How does a protein grip a surface that is mostly greasy but has charges at its margins? It must cover the nonpolar side chains closely while giving the charged ones suitable partners. That is the problem at a largely helical site on a DUF3630 family protein from Shewanella, approached here with a nanobody. All structures and outcomes below are computed predictions, and none comes from an assay.

The target: MPAQLSLNSLEYQAEQQVIAFTAAVDYDSFSSFAERLCQALDCRVIEKQWGADRHQWLLDFEDTYLELHYEDYGQVSWLTAKSHHPQSAEVLVFLLGLMRPYLQAKRSLS

The starting nanobody: EVQLVESGGGVVQPGGSLRLSCVASRITLNILFMAWYRQTPGNQRDWLATIFDDGDTYYADSVKGRFTVSRDNAKNTVYLQMNSLRPEDTALYYCRDLPRGYWGQGTLVTVSS

Modelled complex:
């Protein structure tokens, strides 16, 4: 199915409380990918904003507000908490765990 | 049904160390990730650390550098090594099977003179 959720890279940056990731998406296809991601993470989409070369979605995960970003220059995405409190790190590490199964394997590269 | 049993709690002096164990029974340990939490009376449960199936670990700022989580898949066991213990570490400690949400019964750690 062309709609399968798949990630090319996935990294949690603990000091910044950011989940950085990439997928085979561009500016125009980001919205359909993001809807699928939010469904897989059980996140509710609160608001969608966009500019000339970026997307920013406000999400709710169990009363923790998150921001999902996409920037077209690098075709990179990231997920972060709207405020940095102790529960934000817990939520981000949990969501990281839910995202890990979608990471494409590159085990032949050392 | 997964059953999680924590052990290793006890009374220790400030500056001391303890190692907690969380043994999963009634399934082969193939859970994607496990976490440790603690709770004091009247307060919310605090997340401490998460360990993934490949051994990657993440810690809450409050315990980073003092606590280490590890796992032994052959024994279906996850550990929490606690060093440099302080009186504020006194709490009931729980492990949790993520993402399924199962909890253990907890093991009590008391840090006092």
């Amino acid at each position: 199915m062309p709609a399968q959720l798949s990630l090319n890279s996935l990294e949690y940056q603990a000091e910044q409380q950011v989940i950085a990731f990439t997928a085979a998406v561009d500016y125009d296809s980001f919205s359909s990918f993001a809807e699928r991601l939010c469904q897989a993470l059980d996140c509710r989409v609160i608001e969608k904003q966009w500019g000339a070369d970026r997307h920013q979605w406000l999400l709710d995960f169990e009363d923790t507000y998150l921001e999902l970003h996409y920037e077209d220059y690098g075709q990179v995405s990231w997920l972060t908490a709207k405020s940095h409190h102790p529960q934000s790190a817990e939520v981000l590490v949990f969501l990281l765990g839910l995202m890990r199964p979608y990471l494409q394997a590159k085990r032949s590269l050392s | 049904e997964v059953q999680l049993v924590e052990s290793g709690g006890g009374v220790v002096q400030p500056g001391g160390s303890l190692r907690l164990s969380c043994v999963a029974s009634r399934i082969t340990l193939n859970i994607l990730f496990m976490a440790w939490y603690r709770q004091t009376p009247g307060n919310q449960r605090d997340w401490l650390a998460t360990i993934f199936d490949d051994g990657d670990t993440y810690y809450a700022d409050s315990v980073k550098g003092r606590f280490t989580v590890s796992r032994d898949n052959a024994k279906n066991t996850v550990y929490l090594q606690m060093n440099s213990l302080r009186p504020e570490d006194t709490a009931l400690y729980y492990c949790r099977d993520l993402p399924r949400g199962y909890w253990g019964q907890g093991t009590l750690v008391t840090v006092s003179s």

Residues are numbered sequentially along each chain, not by an antibody scheme. The target's nonpolar patch comprises Tyr12, Ala89, Val93, Phe94, Leu96, Gly97 and Leu98, with the charges of Glu90 and Arg100 alongside. The nanobody meets it with its framework and all three binding loops, CDR1 to CDR3. Each design makes substitutions in the parent, the best nanobody so far.

Is Pro99→Leu, in CDR3, likely to hurt the interaction with the target?

Result: No, it is predicted to help. Proline rests against the target's Phe94 and Leu98, whereas leucine only grazes that Leu98, so the contacts do not explain the gain. Removing proline's rigid ring may let the loop settle more comfortably. This design becomes the parent.

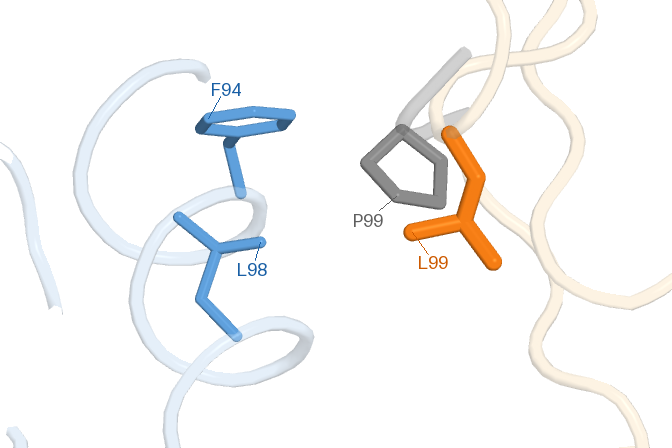
Pro99→Leu near the target's Phe94 and Leu98, with the old side chain gray, the new one orange and target residues blue. These views use one predicted model apiece and draw its polar contacts as dashes; the discussion ignores those that don't recur across predictions.

Do Phe52→Asp and Asp54→Val, both in CDR2, sacrifice binding strength?

Result: Yes, predicted strength falls sharply. In the parent, Phe52 lies across the target's Val93, Leu96, Gly97 and Arg100, while Asp54 forms a salt bridge with Arg100. The variant cannot be placed reliably on the target. Putting a charge over nonpolar surface and removing a charge pair could each be costly.

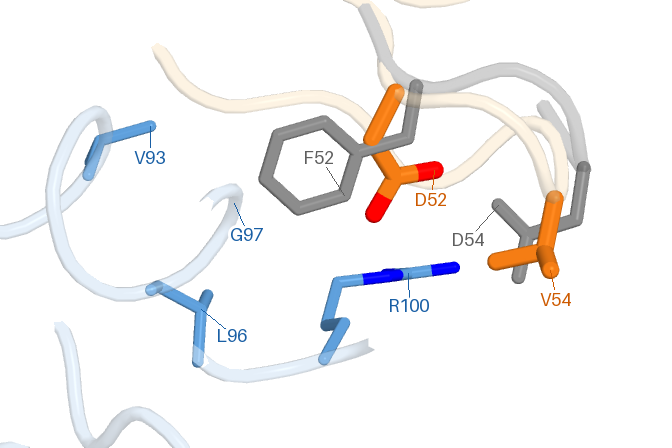
Phe52→Asp and Asp54→Val, laid onto the parent's pose, with the target's Val93, Leu96, Gly97 and Arg100.

What is the expected effect of Asp54→Gln in CDR2 with Leu98→Trp in CDR3?

Result: They are expected to diminish binding greatly. Neutral glutamine gives up the salt bridge and only brushes the target's Arg100. Tryptophan keeps leucine's contact with the target's Phe94 and also reaches Val93, but the binder's Phe33 loses touch with Phe94. The lost charge, crowding by the larger ring, or both may be responsible.

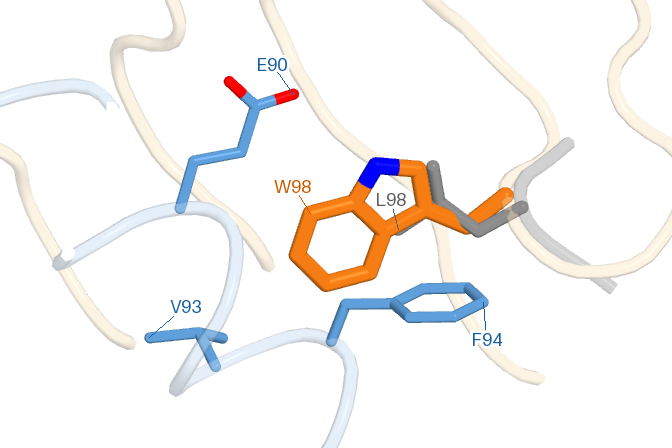
The binder's Leu98→Trp beside the target's Glu90, Val93 and Phe94.

Are Asp53→Glu and Tyr58→Ala, in CDR2, likely to hurt the interaction?

Result: Yes, they likely hurt it badly. The parent's Asp53 pairs with the target's Arg100, and its Tyr58 covers the target's Tyr12, Val93 and Leu96. No dependable binding arrangement emerges for the variant. Glutamate keeps the charge while alanine removes a whole ring, so the ring is the more natural suspect, though neither change is tested alone.

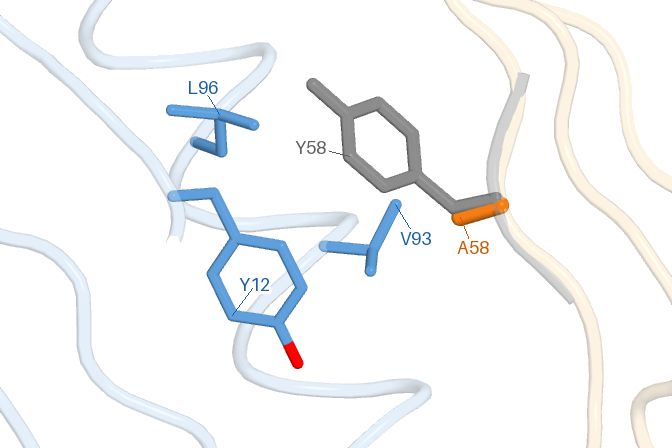
Tyr58→Ala, laid onto the parent's pose, with the target's Tyr12, Val93 and Leu96.

Does Phe52→Gln on its own sacrifice binding strength?

Result: Yes, a large loss is predicted, and the nanobody's position becomes uncertain. Glycine has no side chain, so the target's Gly97 leaves a flat spot between Val93, Leu96 and Arg100 that suits a phenyl ring. A flexible, polar amide is probably a poor cover for it.

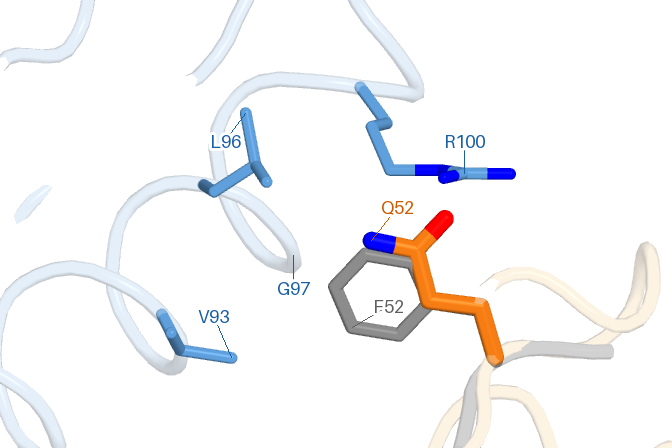
Phe52→Gln, laid onto the parent's pose, with the target's Val93, Leu96, Gly97 and Arg100.

What should we expect from Phe52→Leu?

Result: Binding is expected to weaken greatly. Leucine still touches the target's Val93 and Gly97 but no longer reaches Leu96 or Arg100, and the framework's Trp47 loses its contact with Val93. Being nonpolar is apparently not enough, and the ring's breadth seems to matter.

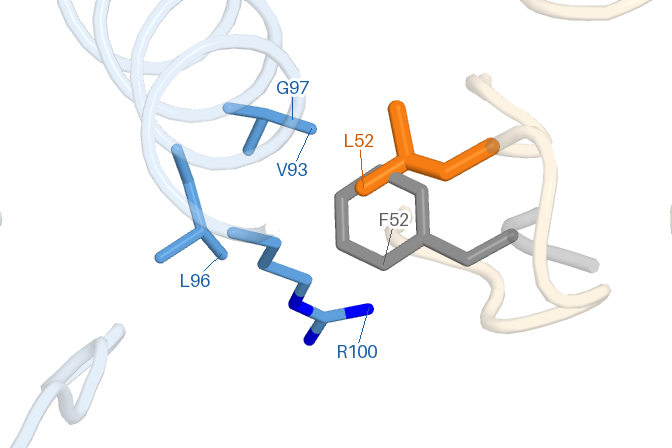
Phe52→Leu with the target's Val93, Leu96, Gly97 and Arg100.

Is Asn30→Arg, in CDR1, likely to hurt the interaction?

Result: Yes, it likely does. Neither side chain makes a lasting contact with the target, so the contacts offer no explanation. An indirect effect of the added positive charge is one possibility.

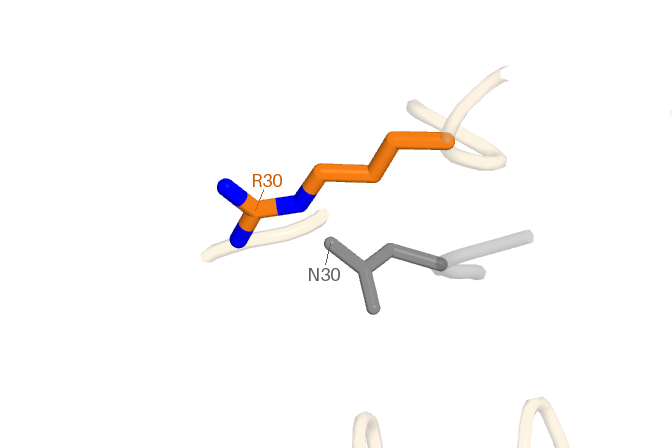
Asn30→Arg, with no target residue near enough to draw.

Does Phe52→Tyr sacrifice binding strength?

Result: Yes, the predicted loss is severe. Tyrosine keeps the ring that spans the target's Val93, Leu96, Gly97 and Arg100, yet the variant finds no convincing fit. Its hydroxyl may lack room or a hydrogen-bond partner. Together, the substitutions at position 52 suggest a need for both the shape and the nonpolar character of phenylalanine.

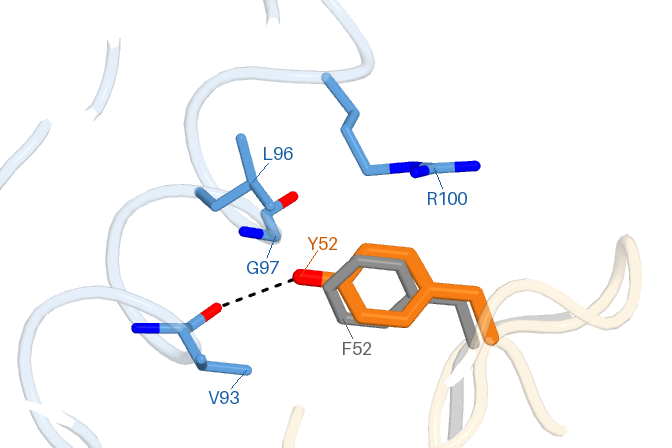
Phe52→Tyr with the target's Val93, Leu96, Gly97 and Arg100.

What is the expected effect of Phe33→Tyr in CDR1 with Tyr58→Ile in CDR2?

Result: They are expected to diminish binding greatly. The parent's Phe33 sits against the target's Phe94 and Gly97, and its Tyr58 against Tyr12, Val93 and Leu96. The variant's placement is too uncertain for contacts to be assigned. The added hydroxyl might crowd the helix, or branched isoleucine might cover too little of what tyrosine covers.

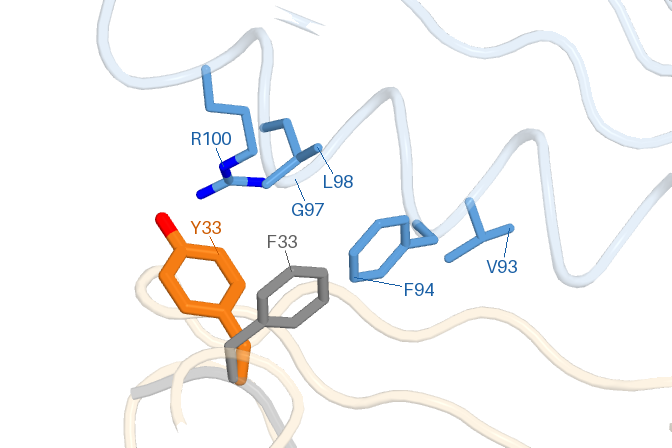
Phe33→Tyr, laid onto the parent's pose, with the target's Val93, Phe94, Gly97, Leu98 and Arg100.

Are Phe33→Gln in CDR1 and Thr57→Ala in CDR2 likely to hurt the interaction?

Result: No, they should actually help, according to the prediction. Glutamine keeps the contact with the target's Gly97 and gives up the one with Phe94, while position 57 has no stable contact before or after. The contacts do not account for the improvement, and neither substitution can take the credit alone. Still, position 33 evidently need not be aromatic. This design is the new parent.

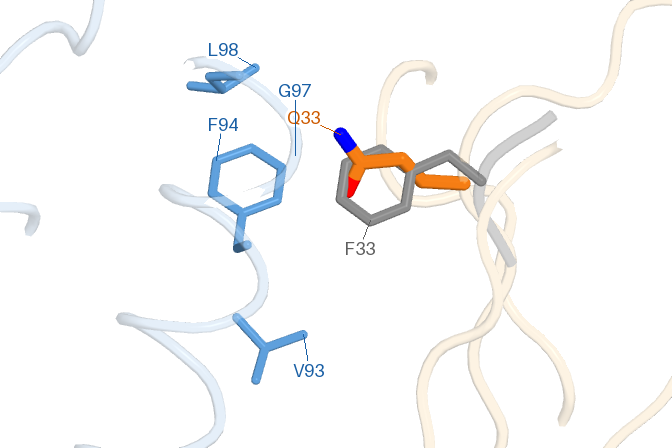
Phe33→Gln with the target's Val93, Phe94, Gly97 and Leu98.

Does Leu32→Glu, in CDR1, sacrifice binding strength?

Result: No, predicted strength is roughly preserved. Neither leucine nor glutamate engages the target, which is probably why so large a chemical change is tolerated. With no gain, the parent stays.

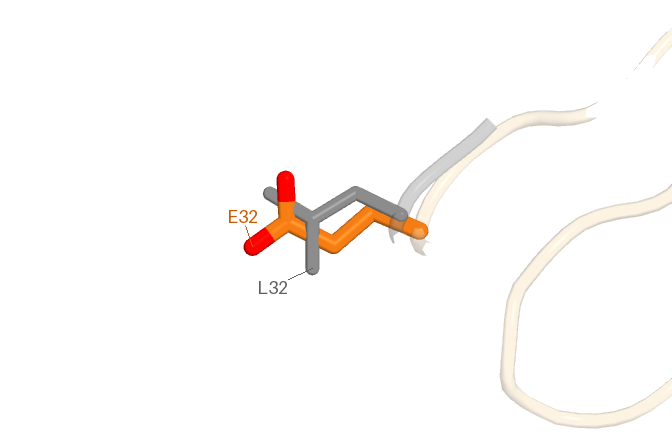
Leu32→Glu, with no target residue within drawing range.

What do we expect of Asp56→Glu with Tyr58→Leu, in CDR2?

Result: Binding is expected to drop steeply, and the variant has no reliable docked position. The parent's Asp56 forms a salt bridge with the target's Arg100, which a longer acid might misalign. Leucine, meanwhile, lacks the flat ring that Tyr58 lays over the target's Tyr12, Val93 and Leu96. Every design replacing Tyr58 fares much worse, which points to that ring, although each carries a second substitution.

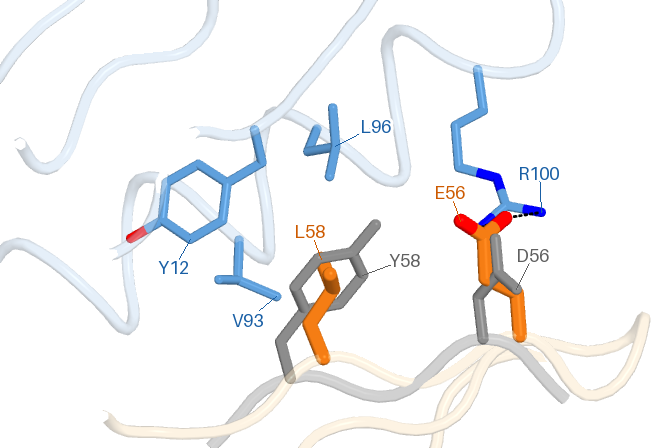
Tyr58→Leu and Asp56→Glu with the target's Tyr12, Val93, Leu96 and Arg100.

Are Leu29→Ser and Ile31→Leu, in CDR1, likely to hurt the interaction?

Result: No, it probably stays about the same. One substitution trades a greasy side chain for a small polar one, and the other moves a branch point. Neither position holds on to the target before or after, and the parent is kept.

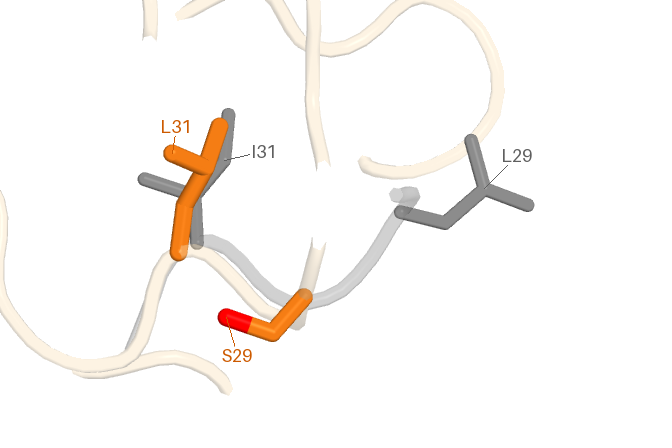
Leu29→Ser and Ile31→Leu, with the parent laid onto the new pose and no target residue close enough to show.

Does Leu29→Ser with Asn30→Pro sacrifice binding strength?

Result: No, computed strength holds about level. Both positions remain out of steady contact with the target. The binder's Gln33 now reaches the target's Phe94, but this brings no clear benefit and the design is not carried forward.

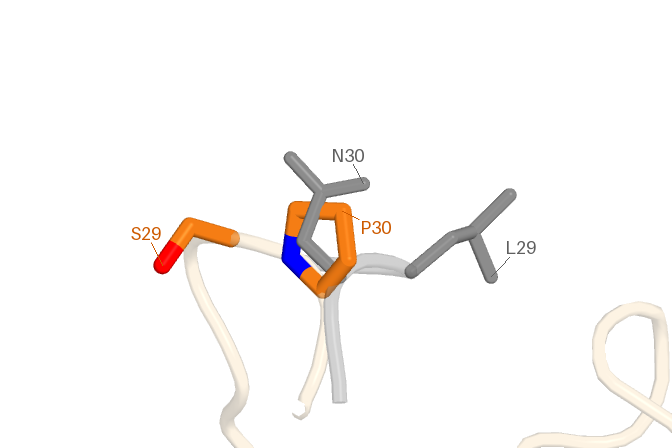
Leu29→Ser and Asn30→Pro, with the parent laid onto the new pose and no target residue nearby.

What is the expected effect of Asn30→Pro with Leu32→Glu?

Result: They are expected to have little or no effect. Neither the old nor the new side chains make persistent contact with the target, so this stretch of CDR1 seems able to take a backbone constraint and a negative charge together. The parent is unchanged.

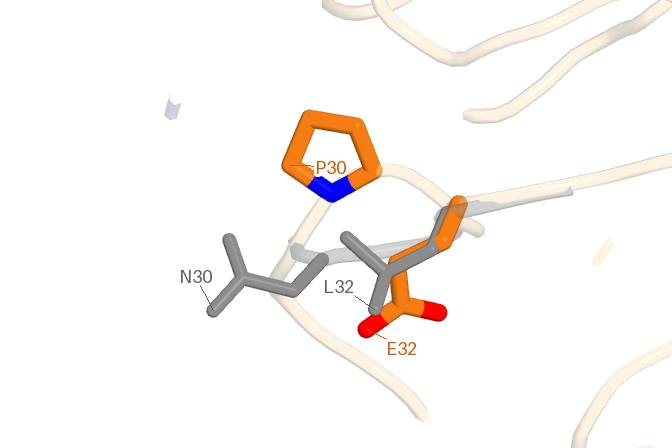
Asn30→Pro and Leu32→Glu, with no target residue close enough to draw.

Is Asn30→Pro alone likely to hurt the interaction?

Result: No, it probably stays much the same, and the parent stands. Like asparagine, proline has no regular contact with the target. The earlier loss with arginine, in a different parent, therefore seems unlikely to reflect a need for asparagine itself.

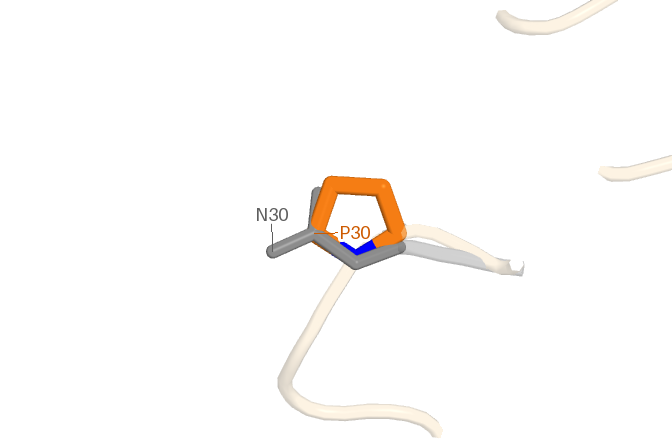
Asn30→Pro, with no target residue in range.

The best design overall carries Phe33→Gln, Thr57→Ala and Pro99→Leu. It is predicted to bind far better than the starting nanobody, and its interface is modelled with confidence.

Its sequence: EVQLVESGGGVVQPGGSLRLSCVASRITLNILQMAWYRQTPGNQRDWLATIFDDGDAYYADSVKGRFTVSRDNAKNTVYLQMNSLRPEDTALYYCRDLLRGYWGQGTLVTVSS

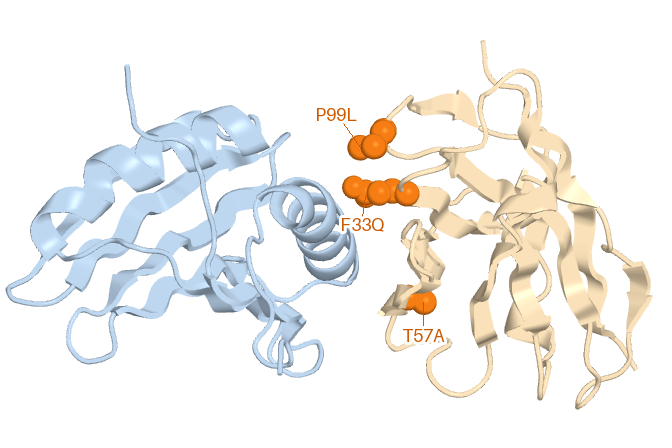
The whole final complex, with the target pale blue, the binder pale orange and the side chains that differ from the start as orange spheres.

What, then, does this target want? The predictions most clearly favor phenylalanine at binder position 52, over the target's Leu96, Gly97 and Arg100. They also favor keeping Tyr58 against the target's Tyr12, Val93 and Leu96, and Asp54 and Asp56 paired with Arg100, though that evidence comes from paired substitutions. The salt bridge from Asp53 is absent in the final model.

The framework supplies contacts that no design tests directly: Tyr37 hydrogen-bonds to the target's Glu90, Trp47 covers Ala89, Glu90 and Val93, and Thr50 touches Val93. The binder's Leu98 provides a nonpolar partner for the target's Phe94. Around this core, the predictions favor leucine over proline at 99, and glutamine at 33 together with alanine at 57. Positions 29 to 32 tolerate several changes but offer no gain.

On the same predictions, avoid smaller, polar or hydroxyl-bearing replacements for Phe52, and avoid arginine at 30. Be wary of losing the ring at 58, enlarging the binder's Leu98, or removing the negative charges that face the target's Arg100.